The target is a family 2 glycosyltransferase from Heyndrickxia coagulans. Its binding site consists of an exposed strand edge, the adjoining loops and a helical surface with several hydrophobic side chains.

Target sequence: MKVSVILPVYNVANYLDDCMESLARQTLPAYEIIAVDDGSKDGSRKVLKKWAARLPQLKVIRQKHSGAPGGPRNKGLALATGDYIHFLDPDDYIDHGFYGSSFACIRKHDPRYRRDE

Starting minibinder, 68 residues: MNPEKRKAYEEAKRVLDERGIDGEKNIKQIVKMYPRDAKEDLYFVQYVDNDGKLQTLIIRAKDGKLLH

The two are predicted to dock like this:
């Protein structure tokens, strides 16, 4: 129903546009996107700022580099307010219909979400 | 692929085979998602059915059991 995407970012400027585009083109949008910039020194911050202007559900959190991948993920998890957590790596992307087909399955087979709408 | 994800993938293939769908060709993504109000992690397995429509199986991560 509501998906919180947690996006750990460290020196991934070259991959972010494809990842963010896959989230922007979802037929059922993510509820929120929490990008945690773990002290990037490349153009990652600039790319995230560009996408934050386009995607109102994108929240960019900046922190001092932790040296461990779990740090930015835990930071994003603490801020997440959705029903489902999706940890998405910035060098990956998701199919345009992924959240849509997944929630259709939940609604069809879980009585808590079945409604005459 | 970690053993938990592999188990979910194999169960998805088995279920799709029972439905006449070749999982190796038609599974598009497997994503682990963490429900906030449930005690168990879930694999969401997106596939294309025989009508070309996007569908999802939901598999419990801890034991690979099909839930939906």
């Amino acid at each position: 129903m509501k998906v919180s995407v947690i996006l750990p970012v460290y020196n991934v400027a070259n991959y972010l546009d494809d990842c963010m585009e896959s989230l922007a083109r979802q037929t059922l949008p993510a509820y929120e996107i929490i990008a945690v910039d773990d002290g990037s020194k490349d153009g990652s911050r600039k790319v995230l700022k560009k996408w934050a202007a386009r995607l109102p559900q994108l929240k960019v959190i900046r922190q001092k580099h932790s040296g461990a991948p779990g740090g930015p993920r835990n930071k994003g998890l603490a801020l997440a307010t959705g029903d489902y957590i999706h940890f998405l790596d910035p060098d990956d992307y998701i199919d345009h219909g992924f959240y849509g087909s997944s929630f259709a399955c939940i609604r069809k087979h879980d009585p808590r979400y079945r409604r005459d709408e | 692929m970690n053993p938990e994800k592999r188990k979910a993938y194999e169960e998805a293939k088995r279920v799709l085979d029972e439905r006449g769908i070749d999982g190796e060709k038609n599974i598009k993504q497997i994503v682990k998602m963490y429900p906030r109000d449930a005690k168990e992690d879930l694999y969401f397995v997106q596939y294309v059915d025989n009508d070309g429509k996007l569908q999802t199986l939901i598999i419990r991560a801890k034991d690979g059991k099909l839930l939906h």

All structures and effects described here come from computation, not from experiment.

In the starting model, the binder's first strand and the following loop pair with the target's backbone at Asp83 and Ile85. The binder's sheet covers target Tyr84, His86 and Phe98 and reaches along the helix to His109. Residues numbered above 68 always belong to the target. Each design alters the parent sequence, meaning the best binder so far.

The first design puts leucine in place of Val31, which touches target His86 and Phe98, and glutamine in place of Phe44, which lies among Tyr84, Phe98, Ser102 and Ile106. Predicted binding is reduced. Leu31 keeps the valine's partners, but Gln44 retains only Ile106 and the binder shifts. Losing the ring is the likelier cause, though neither replacement is tested alone.

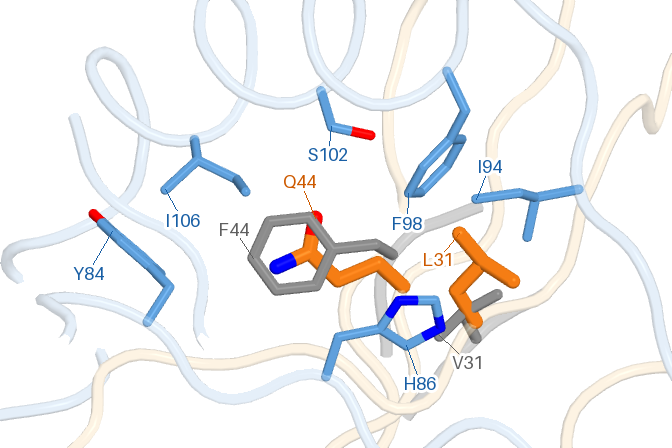
Gln44 and Leu31 near target Tyr84, His86 and Phe98, with old side chains gray, new ones orange and target residues blue. Dashes in these pictures mark polar contacts in a single prediction; some don't hold up in repeat predictions, and the text doesn't count them.

Tyrosine in place of Phe44 adds just a hydroxyl to the ring in that same patch. The design is predicted to bind far worse, and the model cannot place the binder reliably. Perhaps the patch has neither room nor a hydrogen-bonding partner for the hydroxyl.

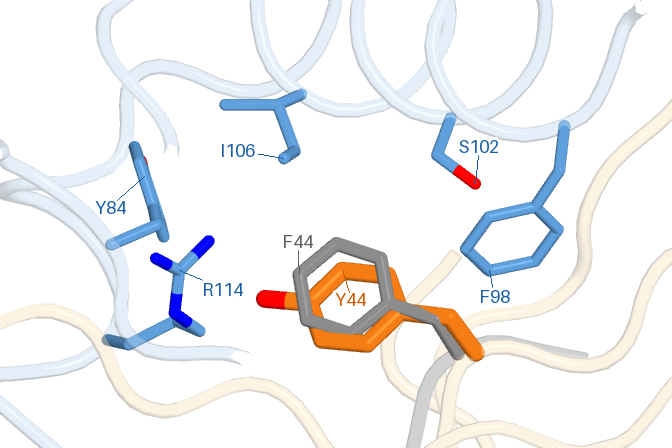
Tyrosine in place of Phe44, with target Tyr84, Phe98 and Ile106.

Glutamine in place of Phe44 returns alongside leucine in place of Gln46, which hydrogen bonds to target Asp95, Ser101 and the Gly97 backbone. The predicted loss is large. Gln44 now bonds to Ser102 but leaves the hydrophobic patch, while Leu46 rests against Asp95 and Phe98. Giving up aromatic packing and the neighboring hydrogen bonds together may be too costly.

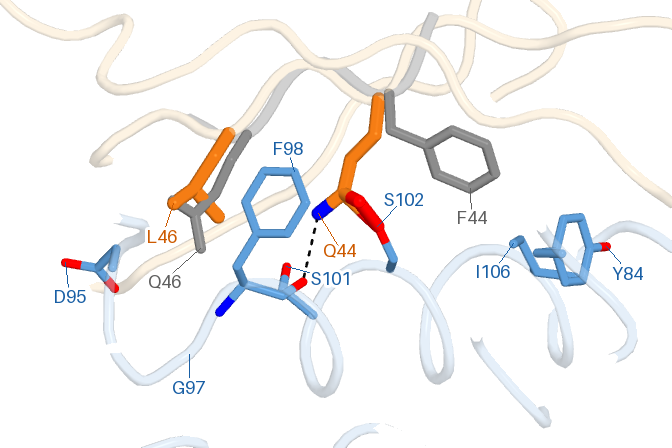
Leu46 and Gln44 with target Asp95, Phe98, Ser101 and Ser102.

Next come arginine in place of Leu42, which grazes target Tyr84, and isoleucine in place of Thr56, which hydrogen bonds to Ser101 and Ser102. The pair is predicted to be beneficial and enters the parent sequence. Arg42 finds no lasting partner, while Ile56 lies against Ser102 and Cys105. Elsewhere, binder Lys5 gains a salt bridge to Asp92, and binder Lys32 pairs with the Phe87 backbone. A nonpolar side chain may suit this helix face, but the credit cannot be divided.

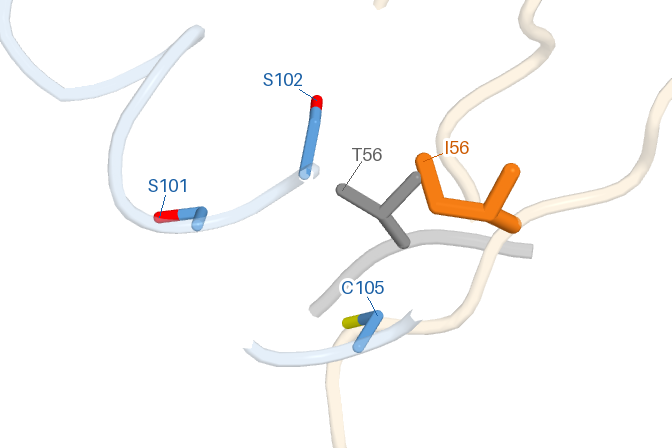
Isoleucine in place of Thr56, with target Ser101, Ser102 and Cys105.

Isoleucine in place of Val31 and asparagine in place of Gln46 alter two strand residues that both touch target Phe98. This design is predicted to bind worse. Both still reach Phe98, and Asn46 adds a hydrogen bond to Ser102, but binder Met33 loses Phe98 and binder Gln29 no longer leans on Asp95. The new shapes may disturb their neighbors' packing.

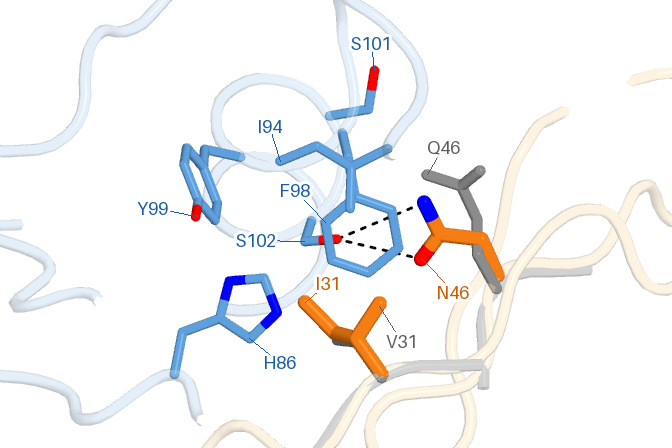
Ile31 and Asn46 with target His86, Phe98 and Ser102.

Phenylalanine in place of Arg42 changes a second-strand residue with no stable target contact. The replacement is predicted to be deleterious. The ring finds no partner either, and the links made by binder Lys5 and Lys32 disappear as other contacts form. The effect seems indirect, and the contacts do not clearly explain it.

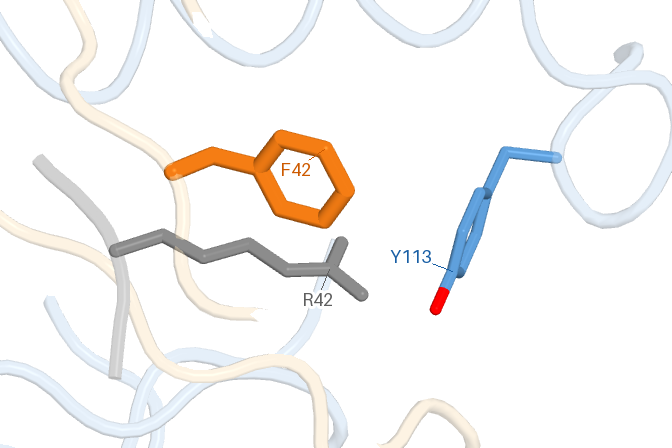
Phenylalanine in place of Arg42, with target Tyr113.

A broader design uses arginine in place of Lys25, isoleucine in place of Val31, leucine in place of Met33 and leucine in place of Gln46. Lys25 sits free of the target in a loop, and the others all touch Phe98, with Met33 also reaching Tyr84, His86, Tyr99 and Phe103. Predicted binding is sharply reduced. Arg25 stays unengaged and Ile31 keeps the valine's partners, but Leu33 retains only His86 and Leu46 merely brushes the surface. Branched leucine may be unable to follow flexible methionine into the aromatic cluster, although any of these replacements could contribute.

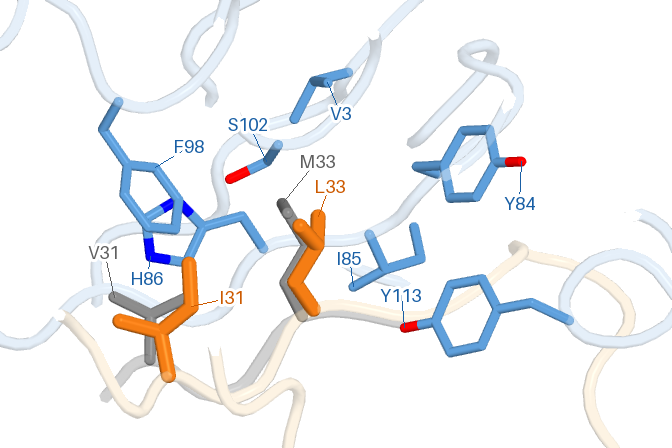
Leu33 and Ile31 with target Tyr84, His86 and Phe98.

Along the first strand and its loop, another design has isoleucine in place of Gln29, lysine in place of Tyr34, isoleucine in place of Pro35 and glutamine in place of Arg36. Gln29 hydrogen bonds to target Asp95, Pro35 touches Tyr84, and Tyr34 and Arg36 pair with the backbones of Ile85 and Asp83. The combination is predicted to be very harmful. No dependable bound arrangement emerges, possibly because so much of the pairing edge changes at once.

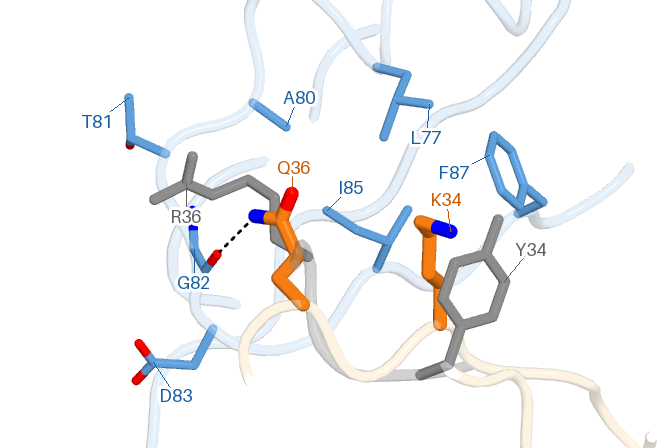
Gln36 and Lys34 with target Asp83, Ile85 and Phe87.

Asparagine in place of Gln29 shortens the side chain that bonds to target Asp95, while methionine in place of Ile56 lengthens the one on Ser102 and Cys105. Predicted binding is essentially unchanged, so the parent sequence stays. Asn29 touches only Phe98, whereas Met56 extends along Cys105, Ile106 and His109. New helix packing might offset the lost hydrogen bonds.

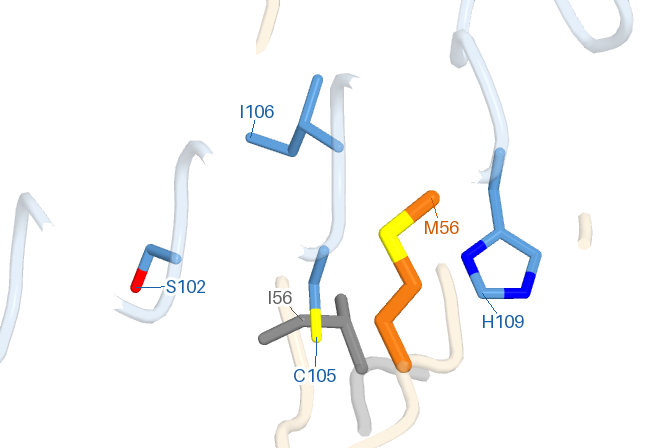
Methionine in place of Ile56, with target Cys105, Ile106 and His109.

An aromatic set follows: tyrosine in place of each of Val31, Pro35 and Arg42, and phenylalanine in place of Gln46. Val31 and Gln46 flank target Phe98, Pro35 meets Tyr84, and Arg42 has no steady partner. The result is a large predicted loss, with no trustworthy placement of the binder. So many added rings could crowd the interface.

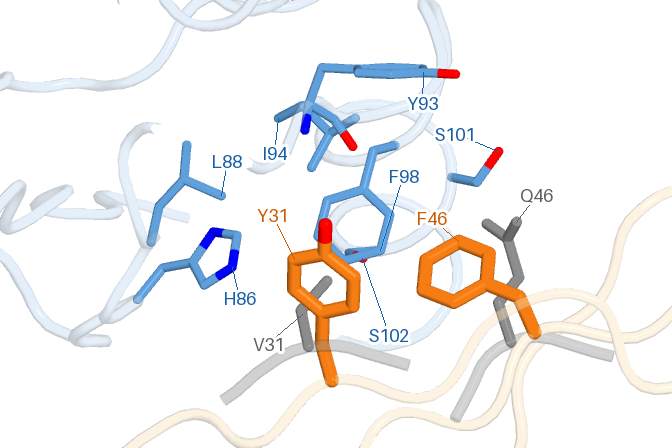
Tyr31 and Phe46 with target His86, Ile94 and Phe98.

Threonine in place of Arg36 changes a loop residue that touches target Ala80, Thr81 and Ile85 and bonds to the Gly82 and Asp83 backbones. It is predicted to be neutral and is not kept. Thr36 preserves the backbone pairing and adds another hydrogen bond to Asp83, which may make up for its shorter reach.

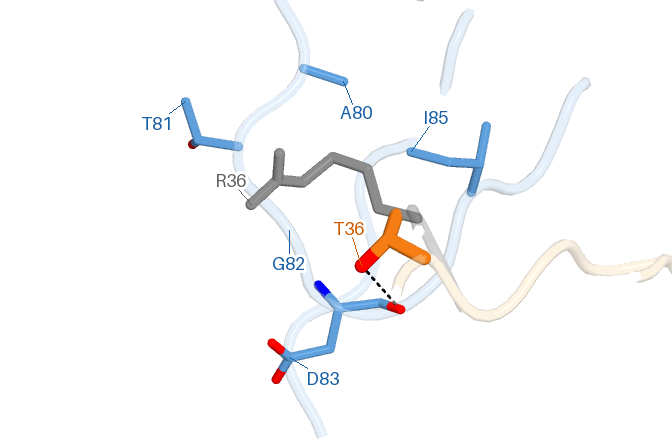
Threonine in place of Arg36, with target Gly82, Asp83 and Ile85.

Next door, glutamate in place of Asp37 lengthens a loop residue that has no lasting contact with the target. Predicted binding is improved, and Glu37 joins the parent sequence. It has no steady partner in this model either, though binder Tyr34 regains its packing against Ile85. The contacts offer little explanation.

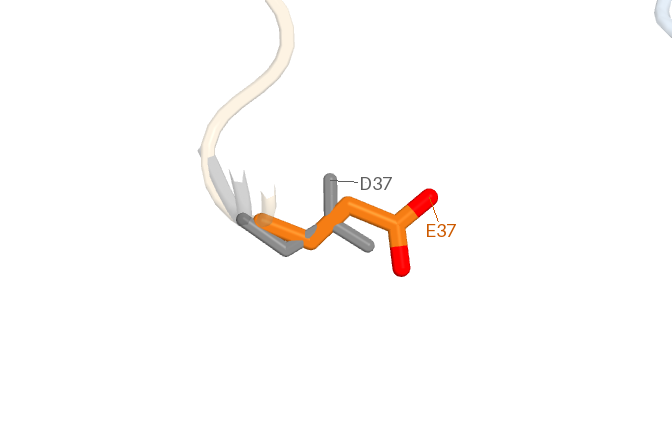
Glutamate in place of Asp37, with no target residue near enough to draw.

Asparagine in place of Arg36 revisits the residue lying along the target's loop from Ala80 to Asp83. This design is predicted to bind much worse. Asn36 keeps the bonds to Gly82 and Asp83 but leaves Ala80 and Thr81, and binder Lys5 and Lys32 lose their links. Threonine gives up much the same without penalty, so the reason is unclear.

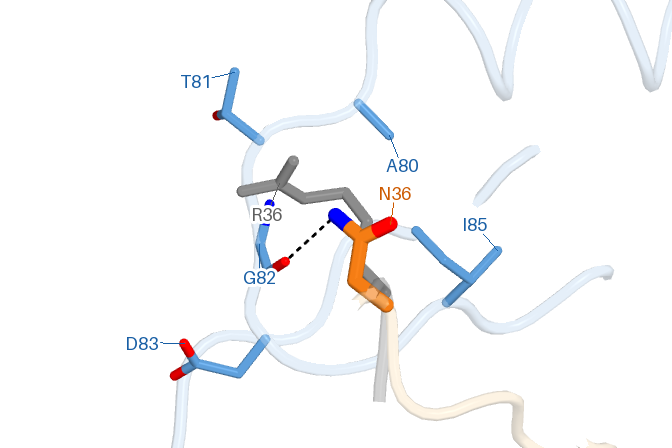
Asparagine in place of Arg36, with target Thr81, Gly82 and Asp83.

Back on the first strand, histidine goes in place of Val31, beside target His86 and Phe98, and alanine in place of Pro35, beside Tyr84. The pair is predicted to be helpful and is carried forward. His31 keeps the old partners, reaches Ile94 and hydrogen bonds to His86. Ala35 still touches Tyr84, to which binder Arg42 now bonds. Histidine's mix of packing and polarity may help, as may removing a proline from a strand. The Lys5 and Lys32 links vanish here too, so they appear dispensable.

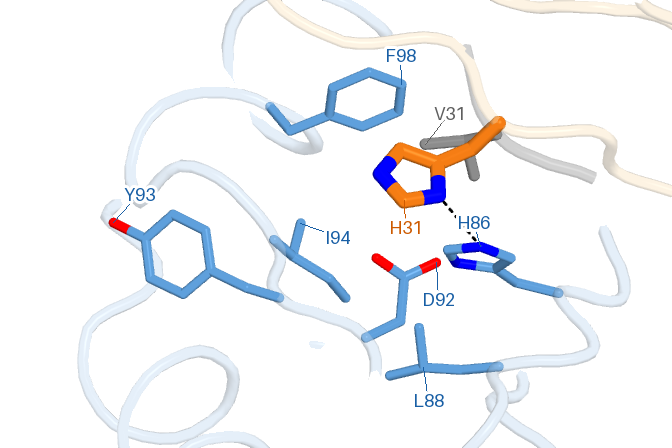
Histidine in place of Val31, with target His86, Ile94 and Phe98.

The next design has arginine in place of Ala35, valine in place of Arg36, leucine in place of Gln46 and phenylalanine in place of His68. In order, the old residues touch target Tyr84, the stretch around Asp83, Asp95 with Phe98, and His109. There is a predicted gain, and all four enter the parent sequence. Arg35 lies on Tyr84 and bonds to the Asp83 backbone, despite the like charge of nearby Arg112. Val36 preserves backbone pairing, Leu46 keeps its packing without the hydrogen bond to Asp95, and Phe68 covers His109 and Asp110. Added contact at both ends of the site may be responsible, but no single replacement can claim the result.

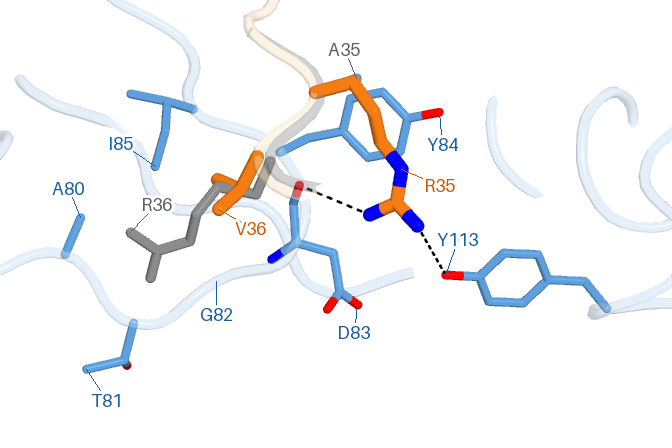
Val36 and Arg35 with target Asp83, Tyr84 and Ile85.

Another set puts glutamate in place of Gln29, lysine in place of both Arg35 and Glu37, and valine in place of Leu46. Gln29 bonds to the target's Tyr93 and Asp95 backbones and Arg35 to that of Asp83, while Glu37 now has a salt bridge to Arg112 and Leu46 touches Asp95 and Phe98. The set is predicted to be deleterious. Glu29 brings negative charge next to Asp95, Lys35 loses the hydrogen bond, Lys37 loses the salt bridge and Val46 touches only Phe98. Poorer charge matching is a plausible cause.

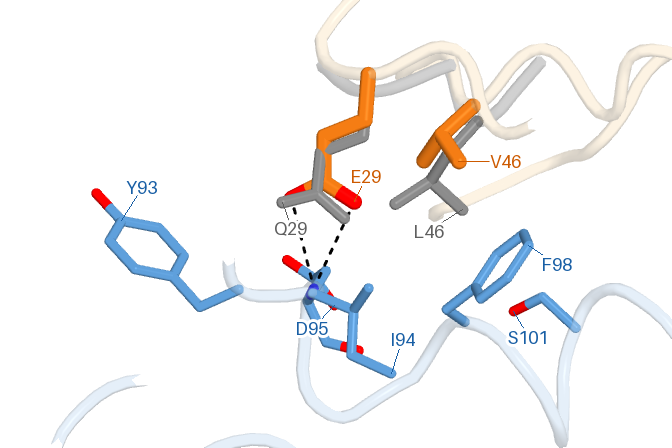
Glu29 and Val46 with target Tyr93, Asp95 and Phe98.

Leucine in place of Arg35 and valine in place of Arg42 change residues that hydrogen bond to target Asp83 and Tyr84, respectively. Predicted binding is greatly reduced. Leu35 still touches Tyr84, but Val42 has no partner, and binder Met33 withdraws from target Val3 and Tyr84. The polar contacts may help seat this part of the sheet.

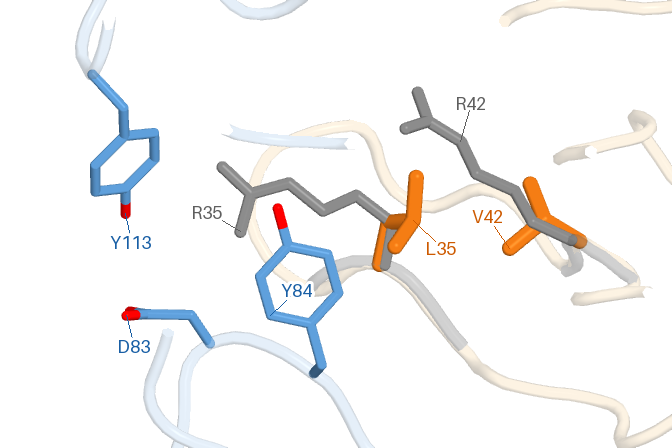
Leu35 and Val42 with target Asp83, Tyr84 and Tyr113.

Asparagine in place of Arg35 alone alters the residue that lies on target Tyr84, bonds to Asp83 and sits near Arg112. It is predicted to be harmless, with no clear gain, and is not adopted. Asn35 both touches and hydrogen bonds to Tyr84. That bond and relief from charge repulsion may balance the lost bond to Asp83.

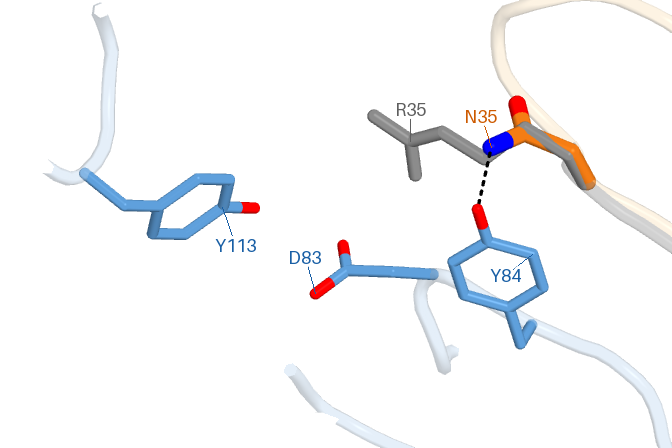
Asparagine in place of Arg35, with target Asp83, Tyr84 and Tyr113.

The best design overall carries His31, Arg35, Val36, Glu37, Arg42, Leu46, Ile56 and Phe68. It is predicted to bind far better than the start, and its interface is modelled with confidence.

Final sequence: MNPEKRKAYEEAKRVLDERGIDGEKNIKQIHKMYRVEAKEDRYFVLYVDNDGKLQILIIRAKDGKLLF

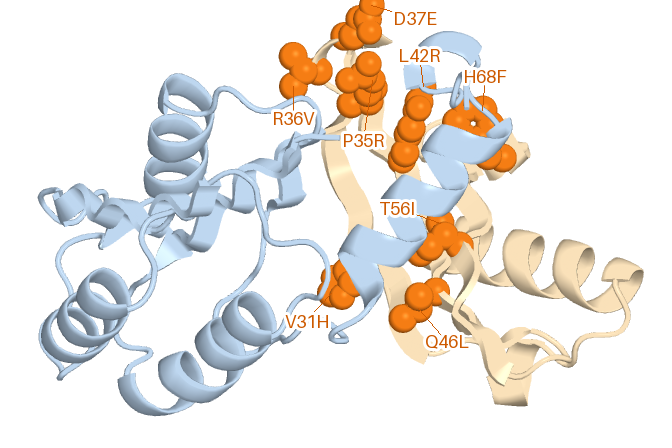
The final complex, with the target pale blue, the binder pale orange and side chains that differ from the start as orange spheres.

For this target, the predictions favor a binder that pairs its backbone at positions 34 and 36 with target Ile85 and Asp83, then covers the aromatic patch of Tyr84, His86 and Phe98. At the center they favor phenylalanine at 44, flexible methionine at 33 and a histidine at 31 that can both pack and hydrogen bond. Along the helix they favor nonpolar side chains at 56, 58 and 68. Leucine at 46 fits the final context but also appears in designs that fare badly, and most of these preferences rest on combined replacements.

Around the rim, the predictions favor an uncharged amide at 29, glutamate at 37 near target Arg112, arginine at 42 and a hydrogen-bonding residue such as arginine or asparagine at 35. Position 36 accommodates arginine, threonine or valine, but not asparagine. The models argue against tyrosine or glutamine at 44, negative charge beside target Asp95, removing the polar groups at 35 and 42 together, and adding many large rings to the sheet at once.